Scientist: How does an antibody grip a mostly helical surface where acids and a lysine sit among methionine, tyrosine and proline? It has to cover greasy patches without stranding charges. The target is a YCII-related domain-containing protein from Bacteroidota, possibly just one domain of it.

Target sequence: MPHYMLKLVPCRPSFAQDMTDAERAVMMEHIAYWKPYLEDGTMIVFGPVADPAGAYGLGIVAVDSEEQAKQLMADDPASKINTYEYYPMRAVTKG

Starting antibody Fv: VH: EVQLVQSGAEVKKPGASVKVSCKASGYTFTDYFMYWVRQAPGQGLEWIGEIVIFNLKTNFNEKFKSRATLTVDTSTSTAYLELSSLRSEDTAVYYCARYGLVEYWGQGTLVTVSS VL: DIQMTQSPSSLSASVGDRVTITCKASQNVNALLAWFQQKPGKAPKGLIYSASILESGVPSRFSGSGSGTDFTLTISSLQPEDFATYYCQQLKSNTRTFGQGTKVEIK

Predicted complex (target, then binder):
């Protein structure tokens, strides 16, 4: 099964520190969007990465195709304010 | 205090356009999204679309995408909905709403389309 | 393309009653569901977002539950000010679709 690393790049480097009320609301929807996918195994892990050069979001998905990965990212409410990058990945998982 | 004040009622003929304004006060206008909803007489709510004010990205209900335009004027903290090619079924109350952790709504604007 | 169906379309209830309204989505909307209250002649008012989180200032007698396709709004003890029409709204795929509404009337 193909895996993809999803990188959610914030609209500004300071995003994690100075989110507006609307941005906070979007990010709460973002978490609610991905949680069911954690339960069904599509999302292996997701969360913020505390990179000193600027925090960003990371997710690892197990999907059938690149098109499925693109659709999952397009459906994420965070795409209204932040930008996804993604990369194919050969995952080694515990099973 | 957050307020959204909409323009007054409009009467239009079929085929015309209407532009409804929504003036915001009591908060930083560019920090939020504005979205628009309509309600035909005796009917439920129907989402039209939204605009992310700080980056001007829009999303629309596909039903309206070809006829609806969302704009903002940040110097007056005002959002606009323009709906073209009006038909009688476009008769409705049109609401603006500010998206955030707490949503605020305008008072509504009645648009009547009749010949 | 996501359809939202509420049940019932209307109900009659007395002050103090427990009221339950359901909302079904035609496809999975995850937990991306909100509930709204609307009184005659007034704009809608948000109650719940993300299926179960109360908006600030909303009384604790309101609660929401569910995920996926089946969602419930509960009013644990109906008050006189709660007689209104209630709408669910999905917001998956950056679109919003309302249910047809549930009118809660005094018995």

Colleague: Structures and binding effects here all come from prediction, with nothing measured. H: and L: mark the antibody's heavy and light chains, each numbered sequentially; unprefixed residues are the target's.

Scientist: Take H:D31E + H:G100A + L:S50I. H:Asp31 holds Thr20 through a backbone hydrogen bond, H:Gly100 grazes Asp21, Ala22 and Ala25, and L:Ser50 grazes Met28, Glu29 and Ala32. Is predicted binding less tight afterward?

Colleague: No, tighter, and this becomes the incumbent. H:Glu31 keeps the bond, H:Ala100 rests on Asp21 and Ala22, and L:Ile50 packs against all three of the serine's neighbours. Added hydrocarbon probably fills gaps along the helix, though no swap can be credited alone.

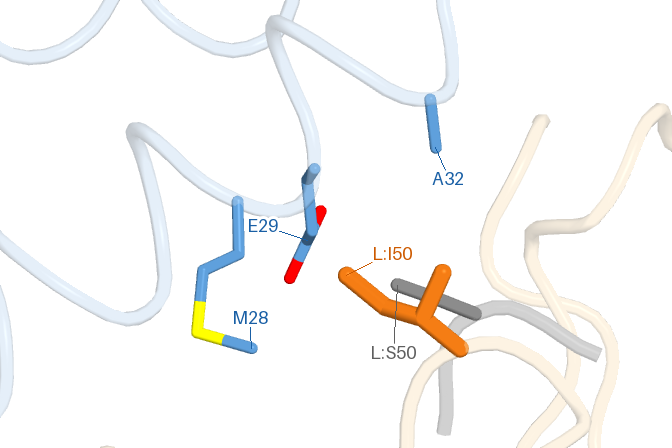
L:S50I beside target Met28, Glu29 and Ala32, with the old side chain gray, the new one orange and the target's residues blue. Here and below, any dashes link polar atoms that lie close in one sampled model; a bond that most other predictions lack is treated as absent in the text.

Scientist: In H:N59Y + L:L91M, H:Asn59 hardly reaches Lys80, and L:Leu91 hardly reaches Glu29. Which way does computed affinity move?

Colleague: Upward, so both swaps stay. H:Tyr59 lies against Lys80 and L:Met91 against Glu29. Charged side chains have hydrocarbon stems, and covering these may be what helps.

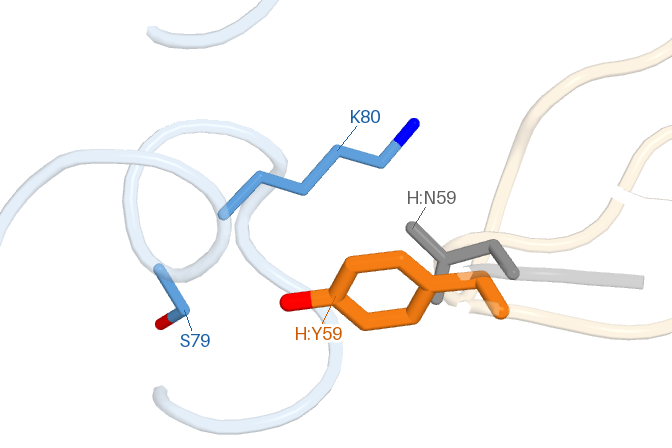
H:N59Y with target Ser79 and Lys80.

Scientist: Consider H:Y99W + L:K92R. H:Tyr99 contacts Ala25 and hydrogen-bonds to Glu29, while L:Lys92 skims Tyr33 and Tyr37. Is this candidate modelled as tighter or looser?

Colleague: Neither; it roughly matches the incumbent, which stays. H:Trp99 covers Ala25, Val26 and Glu29 but gives up the hydrogen bond. L:Arg92 packs against Tyr33, hydrogen-bonds to Tyr37 and forms a salt bridge with Asp75. Gains and losses may cancel.

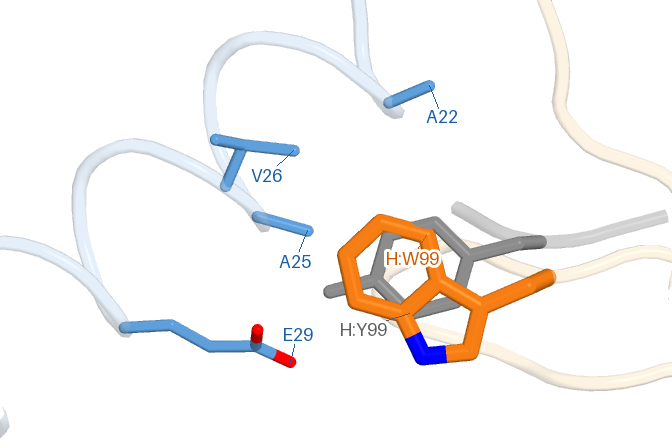
H:Y99W with target Ala22, Ala25, Val26 and Glu29.

Scientist: H:Y59N + L:I50S replaces the tyrosine on Lys80 and the isoleucine on Met28 and Glu29. Does it lose predicted affinity?

Colleague: Yes, a great deal. Both smaller, polar residues make only glancing contact, suggesting that bulk matters at one or both positions.

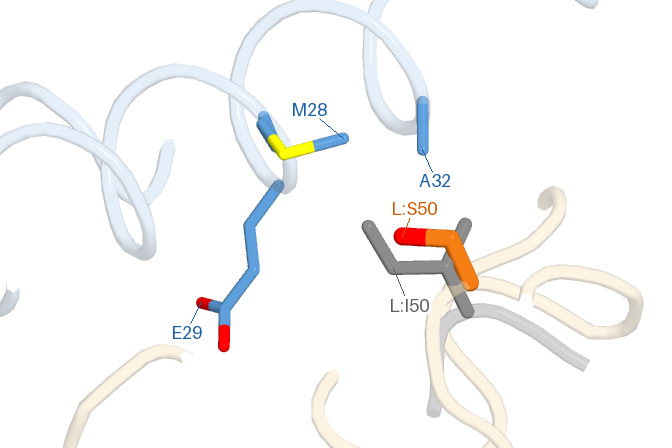
L:I50S with target Met28, Glu29 and Ala32.

Scientist: H:V52I + H:Y99W + L:K92R revisits the earlier pair and also changes H:Val52, which just brushes Lys80. What shift do you expect?

Colleague: Affinity likely rises, and all three swaps join the incumbent. H:Trp99 and L:Arg92 repeat their contacts, while H:Ile52 now packs against Lys80. Since the pair alone is about neutral, the isoleucine makes the difference in this setting, probably because its extra carbon reaches the lysine.

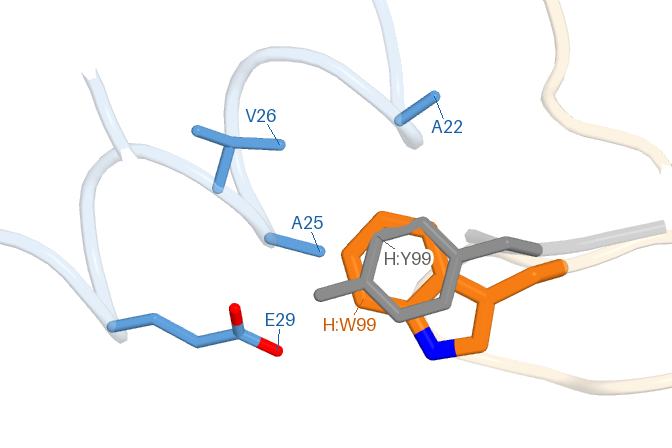
H:Y99W with target Ala22, Ala25, Val26 and Glu29.

Scientist: Now L:N30L + L:I53N. L:Asn30 hydrogen-bonds to the Tyr33 backbone and contacts Pro36; L:Ile53 grazes Met28. Is that a predicted improvement?

Colleague: Yes, and it takes over as incumbent. L:Leu30 spreads across Tyr33, Pro36 and Tyr37, while L:Asn53 makes no lasting contact. Leucine plausibly suits those rings well enough to outweigh the lost hydrogen bond and the loss of L:Arg92's salt bridge.

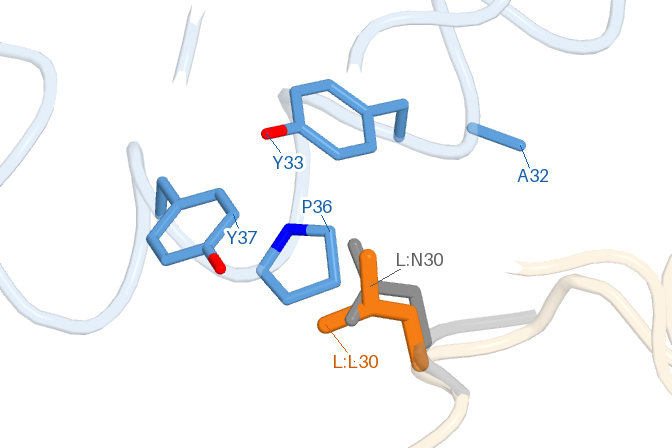
L:N30L with target Ala32, Tyr33, Pro36 and Tyr37.

Scientist: H:E31D + L:L30N + L:I50S changes the residues lying on Thr20, on those rings, and on Met28 and Glu29, respectively. Would the model bind less tightly?

Colleague: Yes, less tightly. H:Asp31 still meets Thr20. L:Asn30 regains its backbone bond but leaves Tyr37, and L:Ser50 scarcely reaches the helix. Reduced nonpolar coverage is the likely cost.

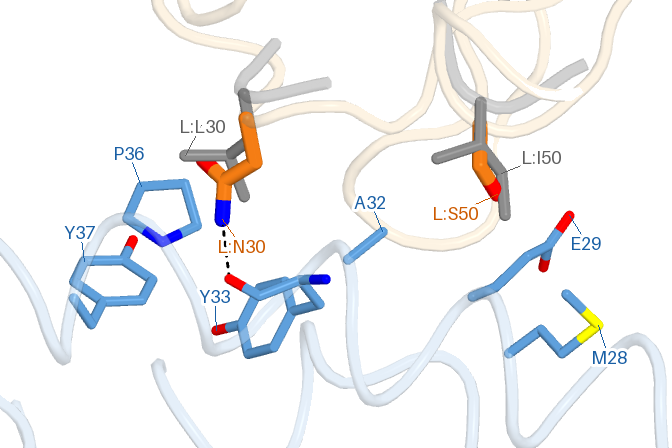
L:L30N + L:I50S with target Met28, Glu29, Ala32, Tyr33, Pro36 and Tyr37.

Scientist: What about H:F54Y + L:Y49F + L:N94D? H:Phe54 sits on Glu23 and Ile81, and framework residue L:Tyr49 on Met28. L:Asn94 contacts Lys80 and hydrogen-bonds to the Ala74 backbone. Where does predicted affinity go?

Colleague: Sharply downward. H:Tyr54 gains a hydrogen bond to Glu23 and L:Phe49 keeps Met28, but L:Asp94 loses the Ala74 bond and most of its Lys80 contact. Aspartate cannot donate to a backbone carbonyl as asparagine can, which may explain part of the drop.

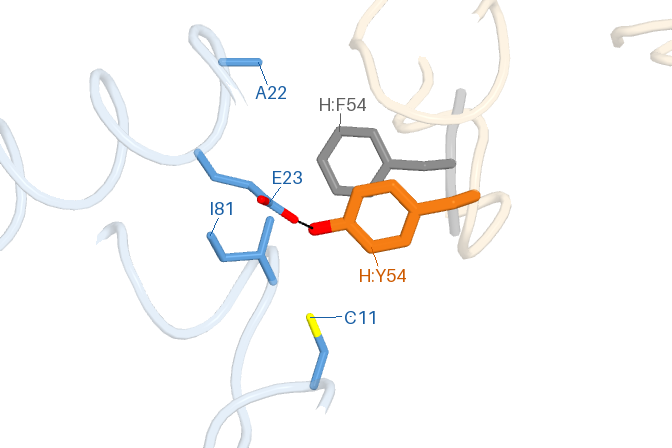
H:F54Y with target Cys11, Ala22, Glu23 and Ile81.

Scientist: With L:S93R + L:R96H, the serine is barely in reach of Asp75, and the arginine puts a positive charge near Lys80. Tighter or looser, by prediction?

Colleague: Looser. L:Arg93 forms a salt bridge with Asp75, and L:His96 only grazes Lys80. Both look helpful electrostatically, so these contacts don't explain the result. Elsewhere H:Phe33 slips off Lys80, which could contribute.

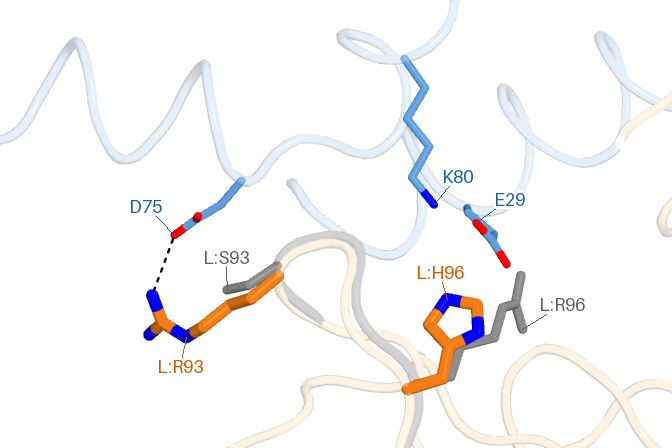
L:S93R + L:R96H with target Glu29, Asp75 and Lys80.

Scientist: Next is H:Y32R + L:L32I + L:I50F. H:Tyr32 packs against and hydrogen-bonds to Asp21, L:Leu32 contacts Glu29, and L:Ile50 covers Met28 and Glu29. Is computed affinity lost?

Colleague: Yes, heavily, and the binding arrangement is too uncertain to read contacts from. A rigid ring or altered branching might crowd the helix, or arginine might replace tyrosine poorly, but these are guesses.

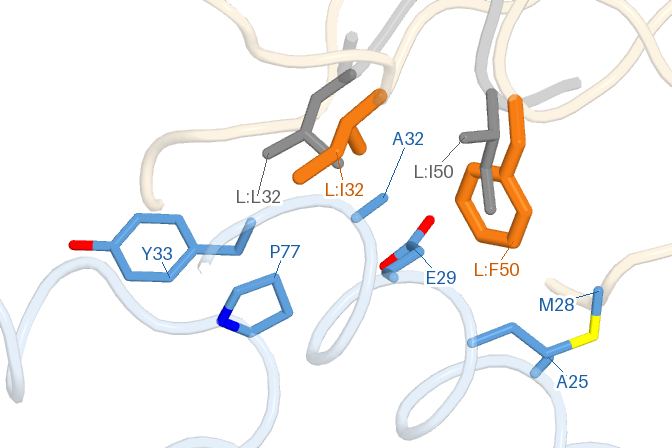
L:I50F + L:L32I, overlaid on the earlier design's pose, with target Ala25, Met28, Glu29, Ala32, Tyr33 and Pro77.

Scientist: In H:L101M + L:R92S + L:R96T, H:Leu101 starts on Ala25 and Met28, L:Arg92 is bonded to Tyr37, and L:Arg96 is near Lys80. Predict the direction.

Colleague: Affinity likely falls a long way. H:Met101 keeps the leucine's contacts and adds Asp21, but neither L:Ser92 nor L:Thr96 holds the target steadily. Shortening the arginines probably sacrifices useful reach. Again, removing the like charge near Lys80 comes with no overall benefit.

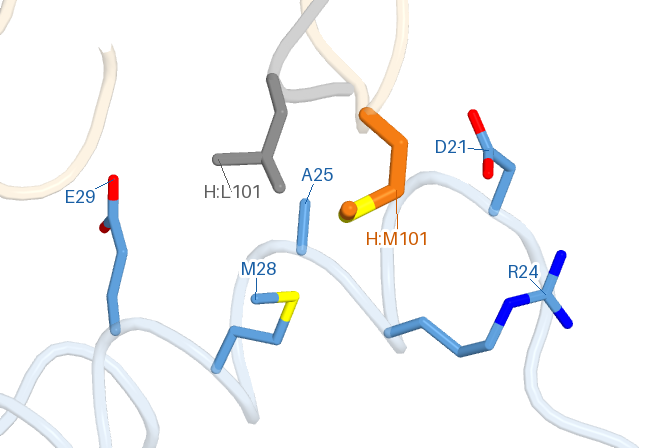
H:L101M with target Asp21, Arg24, Ala25, Met28 and Glu29.

Scientist: H:W99Y + L:R92L replaces the tryptophan over Ala25, Val26 and Glu29 and the arginine bonded to Tyr37. Does the prediction improve on the incumbent?

Colleague: No, it is a large step backward. H:Tyr99 recovers the Glu29 hydrogen bond, while L:Leu92 contacts Tyr33 without bonding to Tyr37. The earlier tyrosine and lysine pair does about as well as tryptophan and arginine, so I suspect position 92 wants a long, positive side chain.

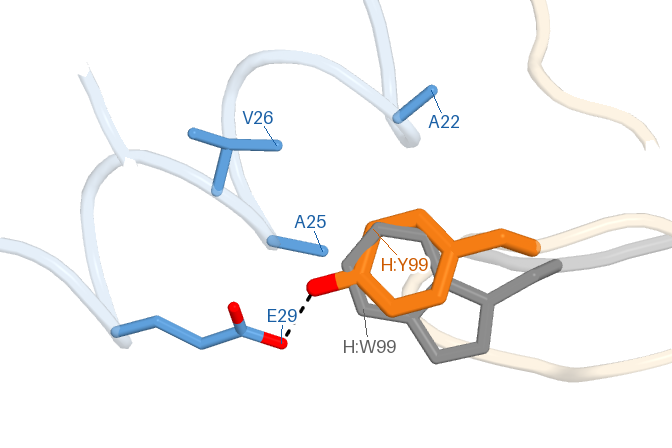
H:W99Y with target Ala22, Ala25, Val26 and Glu29.

Scientist: Take H:E31D + H:Y59D + H:L101M. The old residues rest, in order, on Thr20, on Lys80, and on Ala25 and Met28. Is binding expected to be less tight?

Colleague: Yes, much less. H:Asp31 keeps Thr20 and H:Met101 adds Asp21 and Arg24, but H:Asp59 finds no stable partner, despite the opposite charge on Lys80. Losing the tyrosine's cover is a plausible cause, although methionine at 101 also appears in another poor candidate.

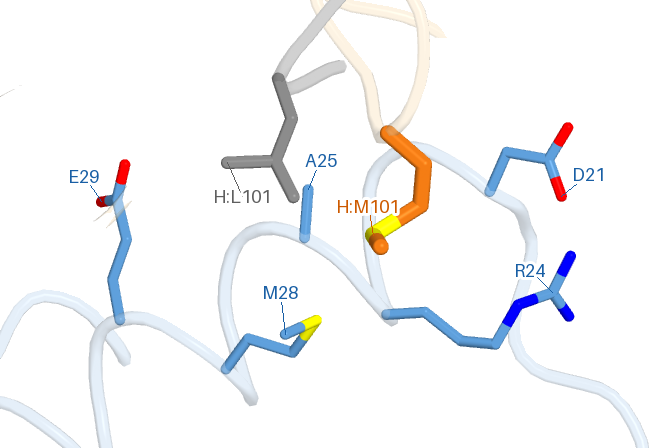
H:L101M with target Asp21, Arg24, Ala25, Met28 and Glu29.

Scientist: For H:F33H + H:I52T + L:Y49E, H:Phe33 spans Ala22, Val26 and Lys80, H:Ile52 meets Lys80, and L:Tyr49 meets Met28. Which way does modelled affinity move?

Colleague: Far downward, with no trustworthy placement on the target. All three swaps make a packing side chain more polar, which presumably undermines the fit.

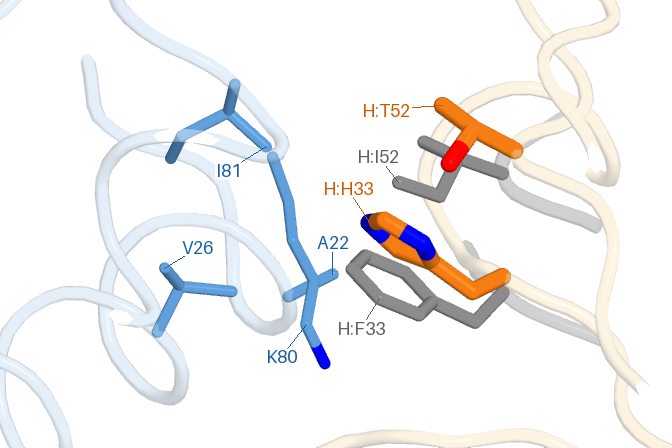
H:F33H + H:I52T, overlaid on the earlier design's pose, with target Ala22, Val26, Lys80 and Ile81.

Scientist: H:F33H + H:N55L + H:Y59Q changes that same phenylalanine, an asparagine hydrogen-bonded to the Lys80 backbone, and the tyrosine against Lys80. Is it a tighter or looser binder in the model?

Colleague: Much looser, again without a reliable pose. Disturbing three neighbours of Lys80 may dismantle its pocket. Histidine at 33 is common to both of these uncertain complexes, but never appears alone.

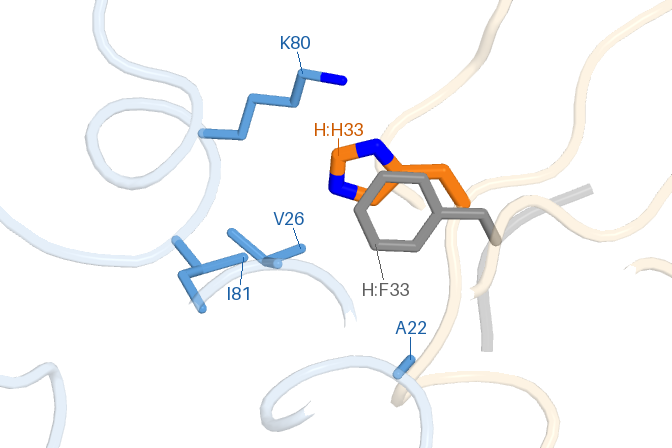
H:F33H, overlaid on the earlier design's pose, with target Ala22, Val26, Lys80 and Ile81.

Scientist: Which design comes out best overall?

Colleague: The incumbent, carrying H:D31E + H:V52I + H:N59Y + H:Y99W + H:G100A + L:N30L + L:S50I + L:I53N + L:L91M + L:K92R. It is predicted to bind far better than the start, with a confidently modelled interface.

Its sequence: VH: EVQLVQSGAEVKKPGASVKVSCKASGYTFTEYFMYWVRQAPGQGLEWIGEIIIFNLKTYFNEKFKSRATLTVDTSTSTAYLELSSLRSEDTAVYYCARWALVEYWGQGTLVTVSS VL: DIQMTQSPSSLSASVGDRVTITCKASQNVLALLAWFQQKPGKAPKGLIYIASNLESGVPSRFSGSGSGTDFTLTISSLQPEDFATYYCQQMRSNTRTFGQGTKVEIK

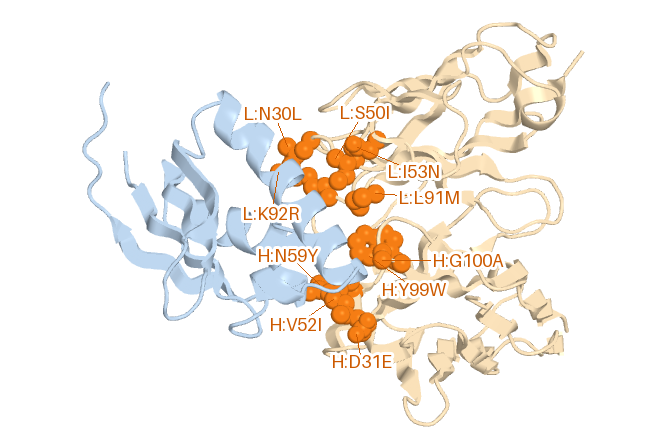
The whole final complex, with the target pale blue, the antibody pale orange and side chains that differ from the start as orange spheres.

Scientist: So what does this target want from a binder?

Colleague: The predictions favor enclosing Lys80 with aromatic and aliphatic side chains, namely H:Phe33, H:Ile52 and H:Tyr59, while H:Glu50 supplies a salt bridge. Along the helix from Asp21 to Glu29, they favor close packing from H:Tyr32, H:Trp99, H:Ala100, H:Leu101, L:Leu32, L:Tyr49 and L:Ile50. The rings of Tyr33, Pro36 and Tyr37 suit L:Leu30. Polar groups belong where they have partners: L:Arg92 with Tyr37, and H:Asn55 and L:Asn94 with the target's backbone.

They argue against small or polar replacements for the packing residues, and against assuming that a new salt bridge or the removal of L:Arg96 will help. Because the swaps come in groups, these preferences are firmer for combinations than for single positions.